Computational design of a minibinder against a Yqey-like protein from Bosea

The starting design is a 67-residue minibinder made of three helices, and it sits on a Yqey-like protein from an unclassified Bosea. The two chains are as follows.

Target, Yqey-like protein: MDTDPASTLQLRLRADLKVAMRERRAGEISCLRSLIAAIDNAQAVPLGELHQAYVVRQFGDDAVEVPRKALSDAELTGLIDREISDRTAAARELRELGQAERAARLTEEVAVIDRYVSARR

Starting binder: SRELNQILPIMMNVYAYQEGLGVDLSIKDVDQMLSVLDKMNPEDPDDKADAKMLKKQLKEIRKKLAQ

In silico complex, binder last:
């Protein structure tokens, strides 16, 4: 099974995250990290909680591999749709509360995530 | 792909340190990351440039930590 859709998307997301970091696009960095984490969590096999913020102590070839389960196309699509739906709903609520700047940031995150829905088609 | 999996965690640590995001790097962490970068020979020009940039940044961080 050479074309695991989650693995293919993760490769693209990580490459795009590298570019966003190089260009210091903080909003995009945050959004892409969230999306990568959501996919990682959906693939996780319970091995105890592996909680890391920005610091990763394992580098290069000595990195510990974590077991992963495959996600179906439908599961991956549902995950991406949920990320978009959650942000869209939150942005609407923030606009109703008069917090237009916070709502705009979430709308921008939806636009970032949407790039990956289109590429999958 | 292998180079990206090595470069990205290093970039994340350097980015977080430089932006003051609460990352606590030791000299040992920096030397480990430099060792990974020194062993790397990326074919992708973008990865090659990023590895070179990260080596420079990590050496600067190392100097600050050694003060």
């Amino acid at each position: 099974m050479d074309t695991d859709p989650a693995s293919t998307l993760q490769l693209r997301l990580r490459a795009d995250l590298k570019v966003a970091m190089r260009e210091r696009r903080a909003g995009e960095i945050s959004c892409l990290r969230s999306l990568i984490a959501a996919i990682d969590n959906a693939q996780a096999v319970p091995l105890g909680e592996l909680h890391q913020a920005y610091v990763v102590r394992q580098f290069g070839d000595d990195a510990v591999e974590v077991p992963r389960k495959a996600l179906s196309d439908a599961e991956l699509t549902g995950l991406i749709d949920r990320e978009i739906s959650d942000r869209t709903a939150a942005a609407r609520e923030l606009r109703e509360l008069g917090q237009a700047e916070r709502a705009a940031r979430l709308t921008e995150e939806v636009a970032v995530i949407d790039r990956y829905v289109s590429a999958r088609r | 792909s292998r180079e990206l999996n090595q470069i990205l965690p290093i970039m994340m640590n350097v980015y977080a340190y430089q932006e003051g995001l609460g990352v606590d790097l030791s000299i040992k962490d920096v030397d480990q990351m430099l060792s990974v970068l020194d062993k790397m020979n990326p074919e992708d020009p973008d990865d090659k440039a990023d590895a070179k940039m990260l080596k420079k940044q990590l050496k600067e961080i190392r100097k600050k930590l050694a003060q």

Most of the contact comes from the binder's helix 1, which lies against a helical stretch of the target rich in basic and greasy residues. Binder L4 and L8 sit against R14 and K18 of the target, with L4 also reaching A15 and L8 reaching L17. M11 covers K18, M21 and R22, M12 meets M21 and R33, and Y15 rests on I29. Near the end of that helix, Q18 hydrogen-bonds to target R24 and E19 forms a salt bridge with it, while A16 and V23 lean on Y54. From helix 3, the binder's D46, D47 and D50 bring negative charge to K18, with D46 and D50 also pairing with R22. The structures are all computed models, and every effect on binding described here comes from a structure prediction model's scoring of the interface, not from an experiment. Each variant is compared with the reference, meaning the best design so far, and its substitutions are kept only if it becomes the new reference.

The first variant carries L4V and L25Y. L4, early in helix 1, lies against target R14, A15 and K18; L25, in a loop, has no steady contact with the target. The complex between the target and the L4V, L25Y variant is predicted to bind less tightly than the reference, which stays unchanged. V4 no longer holds any of leucine's contacts, and Y25 finds none. Elsewhere, D46 loses its salt bridges to K18 and R22, although I10 gains F59 and Y15 gains M21. Valine's shorter side chain probably reaches the target less well.

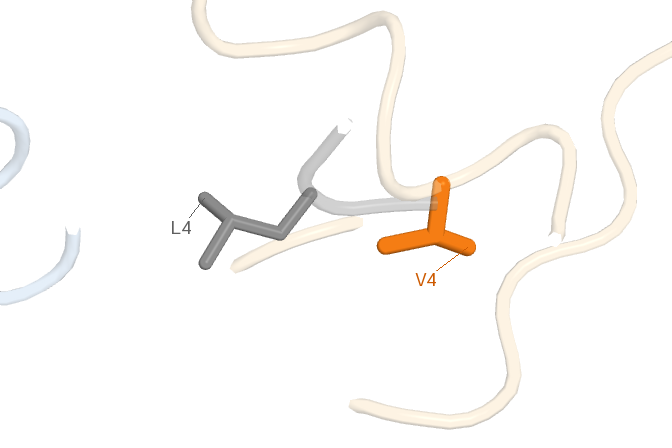
Close-up of L4V, with the old side chain in gray and the new one in orange, the old binder laid onto the new pose; no target residue is close enough to be drawn. Dashes in these pictures mark polar contacts in a single prediction; the text follows the consensus of the predictions, so the two can differ.

Next come N13T and D29F. N13, midway along helix 1, makes only a marginal approach to target Y54, and D29, at helix 2, has no steady contact. The N13T, D29F variant's predicted binding to the target underperforms the reference, which is kept. The model gives no reliable pose, so there are no new contacts to interpret. Two residues that contributed little directly are involved, and the contacts don't explain the loss or say which substitution matters more.

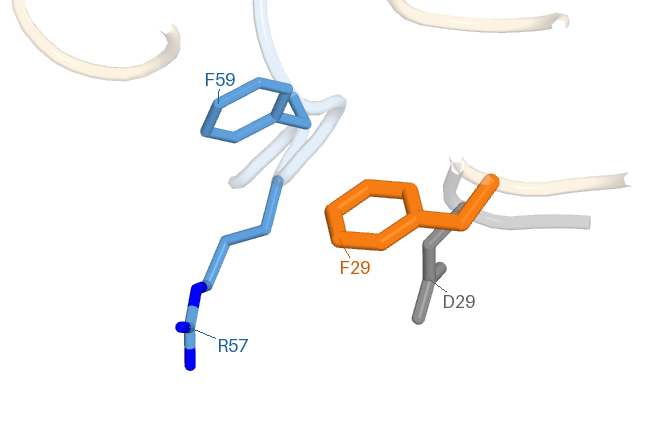
Close-up of D29F, with target residues R57 and F59.

The following variant combines N5S and N13D, both on helix 1. N5 comes just within reach of target R14, and N13 has its faint contact with Y54. In the model, the N5S and N13D changes together seem to hurt, and the reference stands. S5 has no steady contact, D13 shifts to a light approach to R57 and F59, and I10 gains contact with F59. Serine's shorter side chain may account for the lost approach to R14, but the two substitutions can't be separated here.

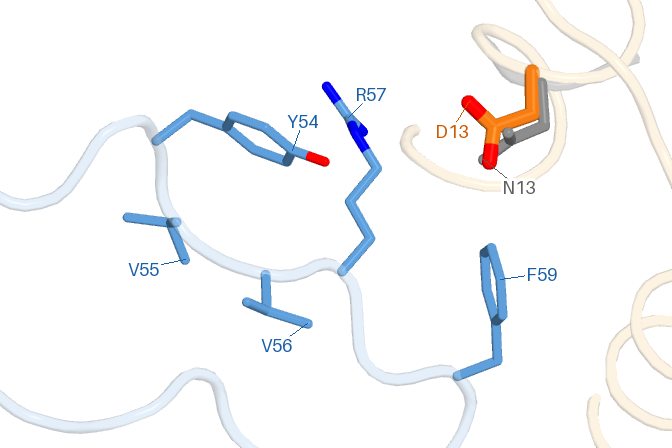
Close-up of N13D, with target residues Y54, V55, V56, R57 and F59.

Four substitutions come together in the next variant: Y15W, E19Y, V23G and D29T. Y15 rests on target I29, E19 holds a salt bridge with R24, V23 leans on Y54, and D29 has no steady contact. As for this combination, the binder is predicted to end up binding far worse, so none of it is carried forward. No dependable pose emerges. E19Y removes the negative charge facing R24, which is a plausible contributor, but the four changes can't be told apart.

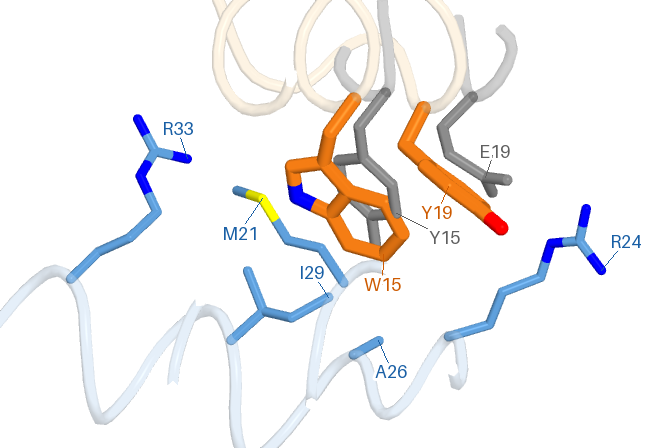
Close-up of Y15W and E19Y, with target residues M21, R24, A26, I29 and R33.

R2L, A16V, L21Y and Q32R make up the next variant. Of the original residues, only A16 has a steady contact, with target Y54. The complex between the target and this variant is predicted to bind less tightly than the reference, which remains in place. V16 keeps Y54, and R32, on helix 2, forms a salt bridge with D62, as its positive charge would allow. N13 also gains V55 and V56, including a hydrogen bond to the backbone of V56. L2 and Y21 find nothing. The added contacts don't explain the poorer result.

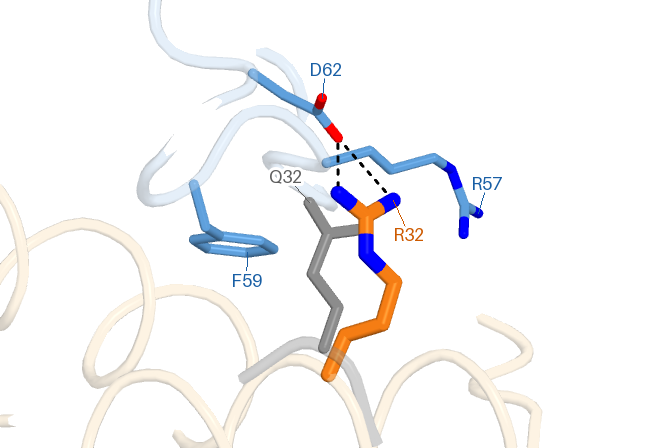
Close-up of Q32R, with target residues R57, F59 and D62.

The next set is Q6R, V23Y, D29N and V36I. V23, in the loop after helix 1, touches target Y54; the other three original residues have no steady contact. This variant's predicted binding to the target underperforms the reference, and the substitutions are dropped. Y23 loses Y54, while R6, N29 and I36 remain without steady contacts. The lost V23 contact is the only visible change at these positions, so it may contribute, but that is no proof that V23Y alone is responsible.

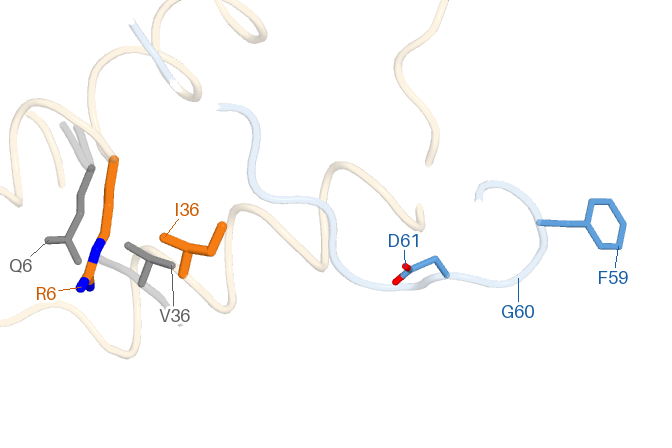
Close-up of Q6R and V36I, with target residues F59, G60 and D61.

M11P and N13L both fall in the middle of helix 1. M11 covers target K18, M21 and R22, whereas N13 only grazes Y54. The M11P and N13L changes seem, by prediction, to hurt badly, and the reference is unchanged. The model offers no trustworthy pose. Proline is poorly tolerated inside a helix, so M11P probably disturbs the segment that carries most of the interface, though N13L was made at the same time.

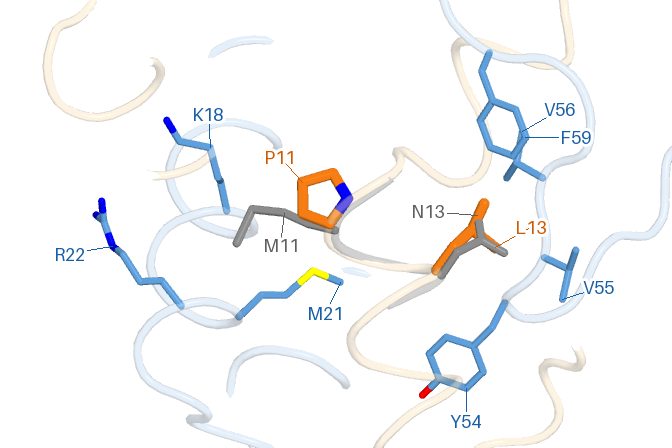
Close-up of M11P and N13L, with the variant laid onto the earlier design's pose and target residues K18, M21, R22, Y54, V55, V56 and F59.

Helix 1 changes at four places in the next variant: L4I, Y15H, A16E and E19R. L4 lies on target R14, A15 and K18, Y15 on I29, and A16 on Y54, while E19 pairs with R24. As for this set, the binder is expected to end up binding much worse, and the reference is retained. Again there is no pose firm enough to read. E19R replaces an attraction to R24 with like charge, a likely penalty, but one that can't be isolated from the other three changes.

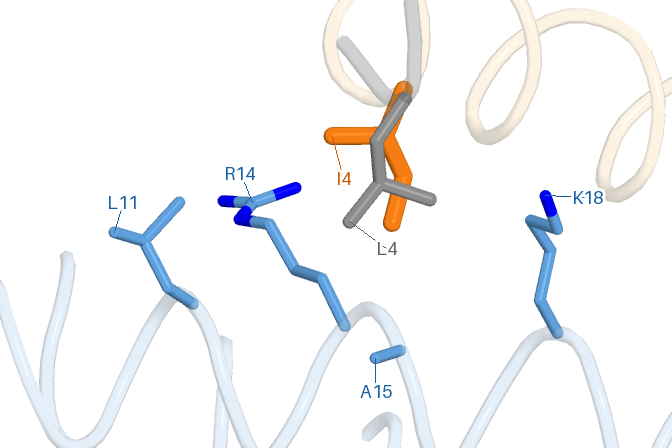
Close-up of L4I, with target residues L11, R14, A15 and K18.

M12Y is paired with A51V. M12, on helix 1, touches target M21 and R33; A51, on helix 3, has no steady contact. The complex between the target and the M12Y, A51V variant is predicted to bind more tightly than the reference, so both substitutions are carried forward. Y12 keeps M21 and R33 and adds I29, while V51 still has no steady contact. The larger aromatic side chain probably covers more of the greasy surface, although A51V has not been tested separately.

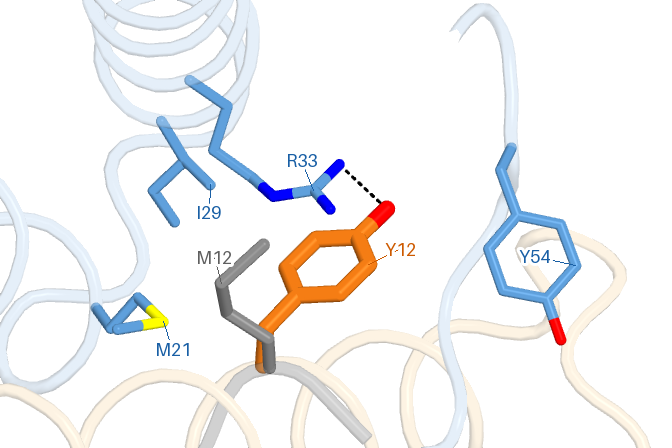
Close-up of M12Y, with target residues M21, I29, R33 and Y54.

Against this new reference come Y15H and D46E. Y15 now touches target R24 as well as I29, and D46, on helix 3, forms salt bridges with K18 and R22. The Y15H, D46E variant's modelled binding to the target underperforms the reference, which stays. H15 keeps I29 but loses R24, E46 keeps R22 but loses K18, and M11 comes away from R22. The smaller histidine ring may cover less surface than tyrosine, but both positions change here.

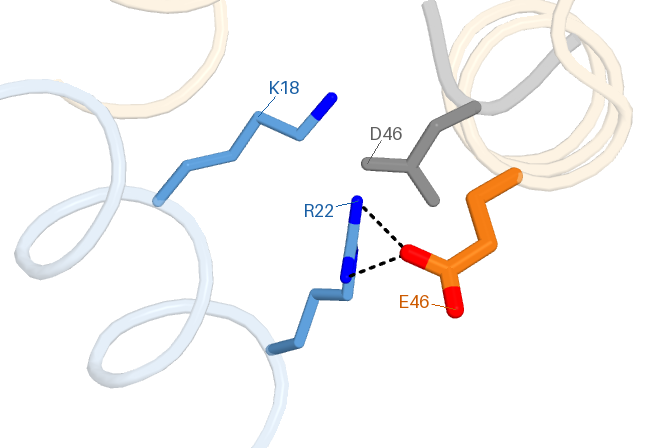
Close-up of D46E, with target residues K18 and R22.

N5R and Q57A are next. N5 hydrogen-bonds to target R14 in the current reference, and Q57, on helix 3, lies at the edge of contact with R24. Together the N5R and Q57A changes seem to do nothing to predicted binding, and the reference is kept as it was. R5 lies against R14, placing like charges close together, and A57 has no steady contact. The contact along the arginine side chain may offset some of that repulsion.

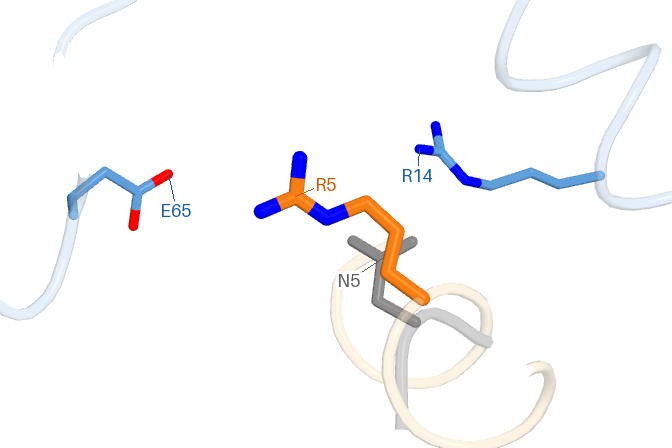
Close-up of N5R, with target residues R14 and E65.

The next variant has S1V and L8W. S1, at the very start of the chain, only brushes target L11, and L8 covers R14, L17 and K18. As for S1V and L8W, the binder is predicted to end up binding worse, and neither is kept. V1 makes a firmer contact with L11, but W8 keeps R14 and L17 while losing K18. The bulky aromatic side chain may suit this spot less well than leucine, though the pairing with S1V leaves that unproven.

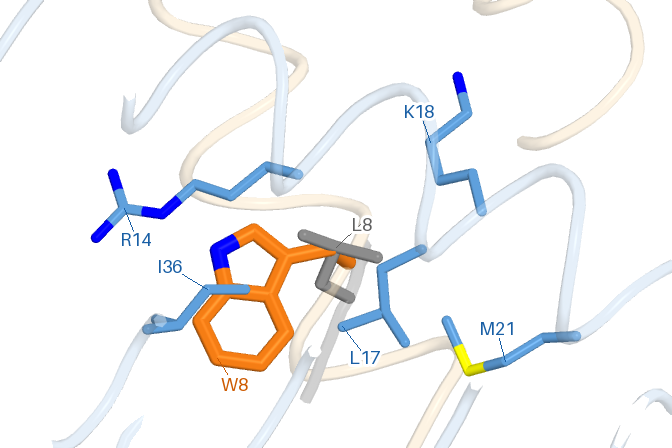
Close-up of L8W, with target residues R14, L17, K18, M21 and I36.

D46E returns, now alongside D24R. D24, in the loop after helix 1, makes a hydrogen bond to target R57 through its own backbone; D46 forms salt bridges with K18 and R22. The complex between the target and the D24R, D46E variant is predicted to bind about as tightly as the reference, which isn't replaced. R24 of the binder has no steady contact, and E46 is only loosely placed near K18 and R22. Glutamate preserves the negative charge, which may soften the loss of the closer pairing.

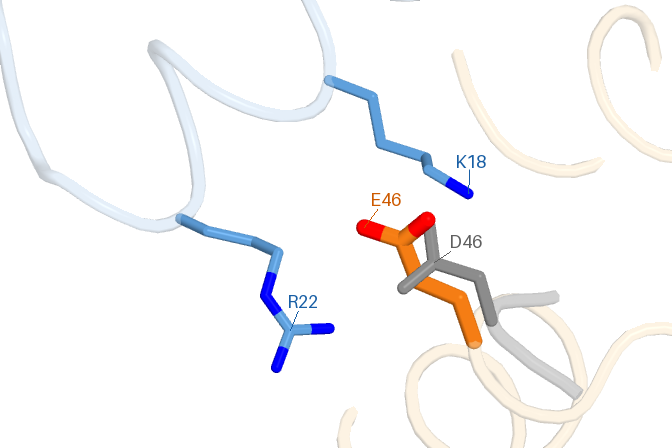
Close-up of D46E, with target residues K18 and R22.

I10L and Y12D follow, both on helix 1. I10 is only lightly in contact with target F59, while Y12 covers M21, I29 and R33. The I10L, Y12D variant's predicted binding to the target underperforms the reference, so the earlier residues stay. L10 has no steady contact. D12 forms a salt bridge with R33 and keeps M21, but loses I29. A small charged side chain offers less greasy surface than tyrosine, which the new salt bridge may not repay.

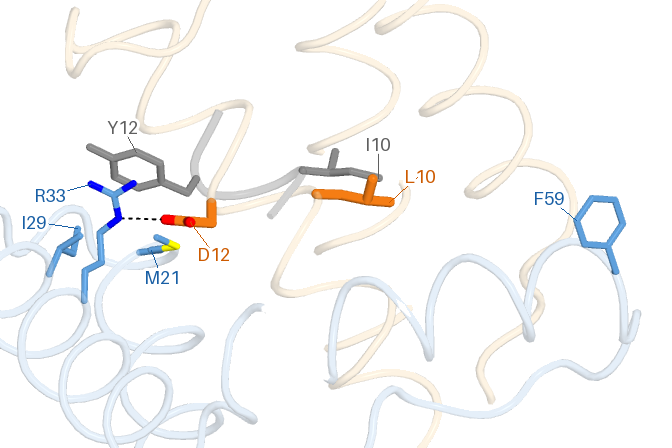
Close-up of Y12D and I10L, with target residues M21, I29, R33 and F59.

L8I is combined with V36F. L8 covers target R14, L17 and K18, and V36, on helix 2, lies against F59 and G60. The L8I and V36F changes seem, in the model, to help, and both enter the new reference. I8 keeps R14 and K18 but gives up L17; F36 has no steady contact, and Q32 comes away from F59. Isoleucine keeps the site greasy, but the contacts, fewer overall, don't explain the gain.

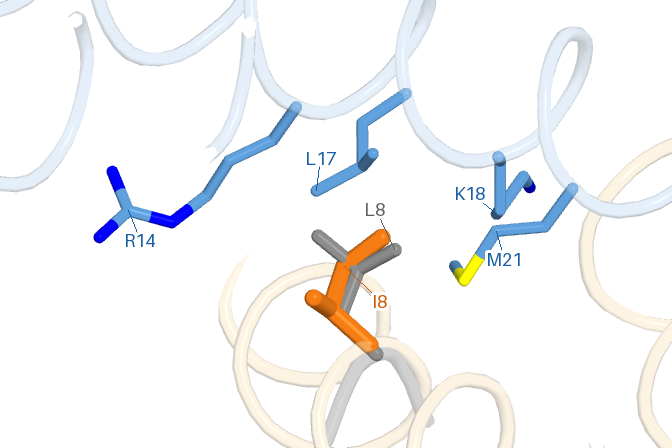
Close-up of L8I, with target residues R14, L17, K18 and M21.

The next variant brings R2K, Y12M, Y15R and Q18A to helix 1. R2 forms a salt bridge with target D62, Y12 covers M21, I29 and R33, Y15 touches R24 and I29, and Q18 hydrogen-bonds to R24. As for these four together, the binder is predicted to end up binding far worse, and the reference holds. The model yields no usable pose. Y15R would put positive charge near R24, a likely problem, but the other three changes may matter too.

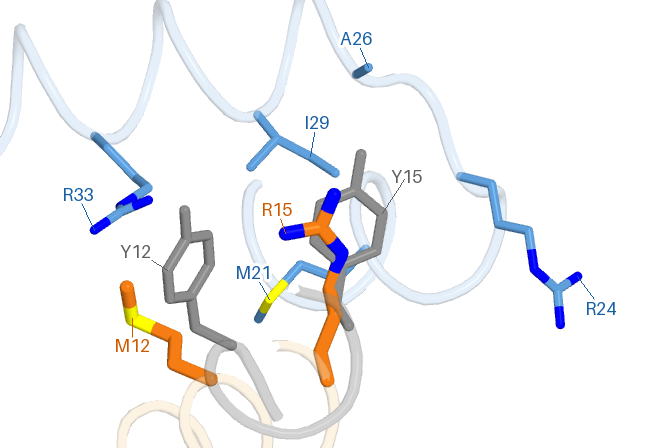
Close-up of Y12M and Y15R, with target residues M21, R24, A26, I29 and R33.

P9T, M33I, F36V and A49S come next, with F36V restoring the original valine. None of the four residues being replaced has a steady contact with the target. The complex between the target and this variant is predicted to bind more tightly than the reference, so all four substitutions are carried forward. On helix 2, I33 and V36 now both rest on F59, and T9 comes close to it. S49 has no steady contact, and L4 gives up A15. The added greasy contact with F59 probably helps, without showing which substitution matters most.

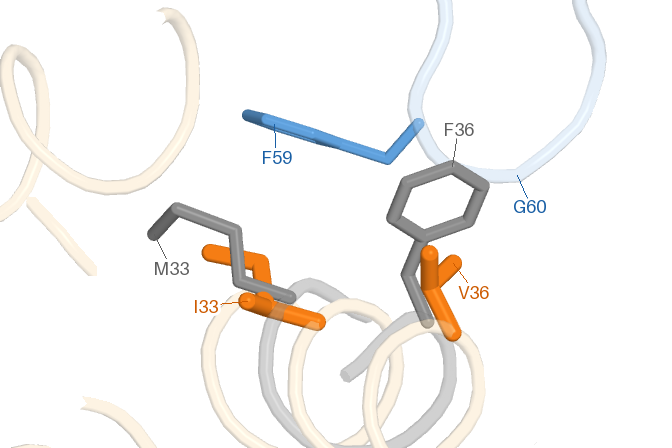
Close-up of F36V and M33I, with target residues F59 and G60.

Against that reference, the next variant carries I8E, T9Y, N13Q and Q57W. I8 lies on target R14 and K18, T9 and N13 are at the fringe of F59, and Q57 is similarly marginal to R24. This variant's computed binding to the target underperforms the reference by a wide margin, and nothing is kept. E8 gains a salt bridge with R14 and touches L17, and W57 settles on R24. Y9 and Q13 have no steady contacts, N5 loses R14, and D46 loses K18 and R22. A charged residue may suit position 8 poorly, but four changes are entangled.

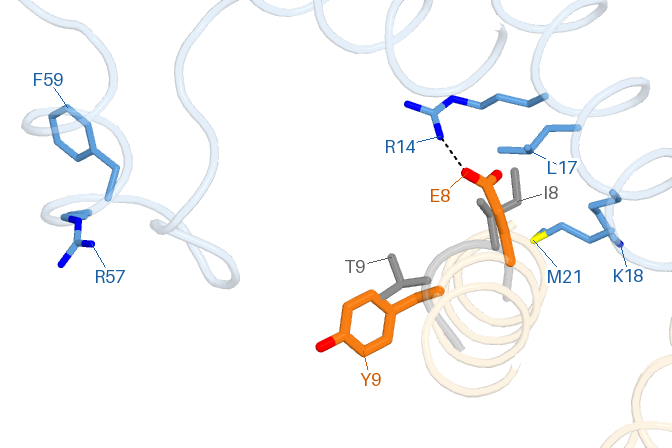
Close-up of I8E and T9Y, with target residues R14, L17, K18, M21, R57 and F59.

Y15R appears again, this time with Q57L. Y15 touches target R24 and I29, while Q57 is only marginally placed near R24. The Y15R and Q57L changes seem, by prediction, to hurt badly, and the reference is unchanged. There is no reliable pose from which to read new contacts. Like charge near R24 again offers a plausible reason, though Q57L may share the blame.

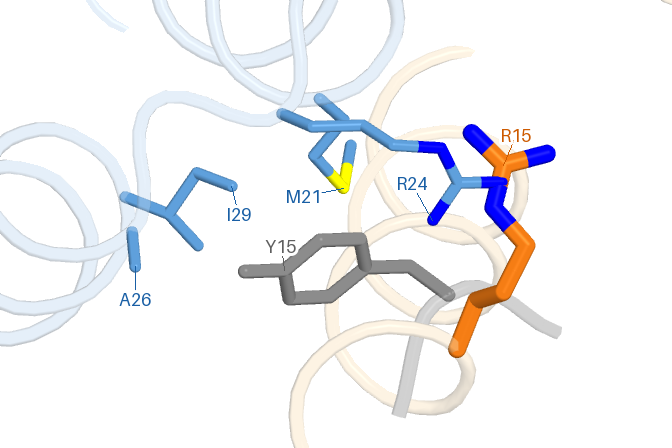
Close-up of Y15R, with the variant laid onto the earlier design's pose and target residues M21, R24, A26 and I29.

The best design overall is therefore the one that took in P9T, M33I, F36V and A49S. Relative to the start it has L8I, P9T, M12Y, M33I, A49S and A51V, with V36 back in place, and it is predicted to bind far better than the starting design.

Final binder: SRELNQIITIMYNVYAYQEGLGVDLSIKDVDQILSVLDKMNPEDPDDKSDVKMLKKQLKEIRKKLAQ

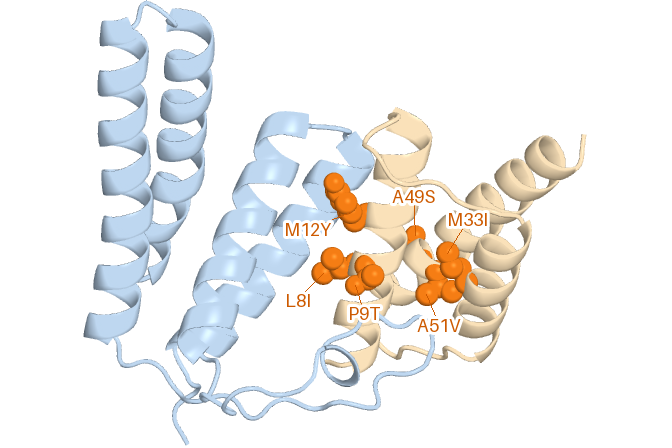
The whole final complex, with the target in pale blue, the binder in pale orange, and the side chains that differ from the start shown as orange spheres.

What the predictions favor is a helix 1 with a continuous greasy face and polar groups at its edges. At position 4, leucine covers target R14 and K18, and both variants that replaced it did worse, though never with that change alone. Position 8 favors a medium-sized greasy side chain: isoleucine is in the best design, while the variants with tryptophan and glutamate fell behind. M11 lies on K18 and M21, and proline there is best avoided. At position 12, tyrosine spans M21, I29 and R33, and exchanging it for aspartate, even with a new salt bridge, came with a loss.

Y15, against R24 and I29, is worth keeping. Variants with tryptophan, histidine or arginine there all fared worse, always with other changes present, and arginine also brings like charge toward R24. Nearby, Q18 hydrogen-bonds to R24 and E19 supplies the negative charge that pairs with it; losing that charge accompanied large predicted losses.

On helix 2, I33 and V36 give target F59 greasy partners, although the variant with phenylalanine at 36 also improved on its reference, so that preference is not strict. On helix 3, D46, D47 and D50 answer the positive charge of K18, with D46 and D50 also meeting R22. Glutamate at 46 may be tolerable, since one variant carrying it matched the reference and another did not.

The broader lesson is to match this target's basic patch with acidic side chains and its exposed greasy residues with well-sized greasy or aromatic ones, and to avoid helix breakers in helix 1 or extra positive charge beside R24. A new contact is not enough by itself: several variants gained one and were still predicted to bind worse. Because most substitutions were tested in groups, these remain preferences to test one at a time, and whether the final design binds at all is still unknown.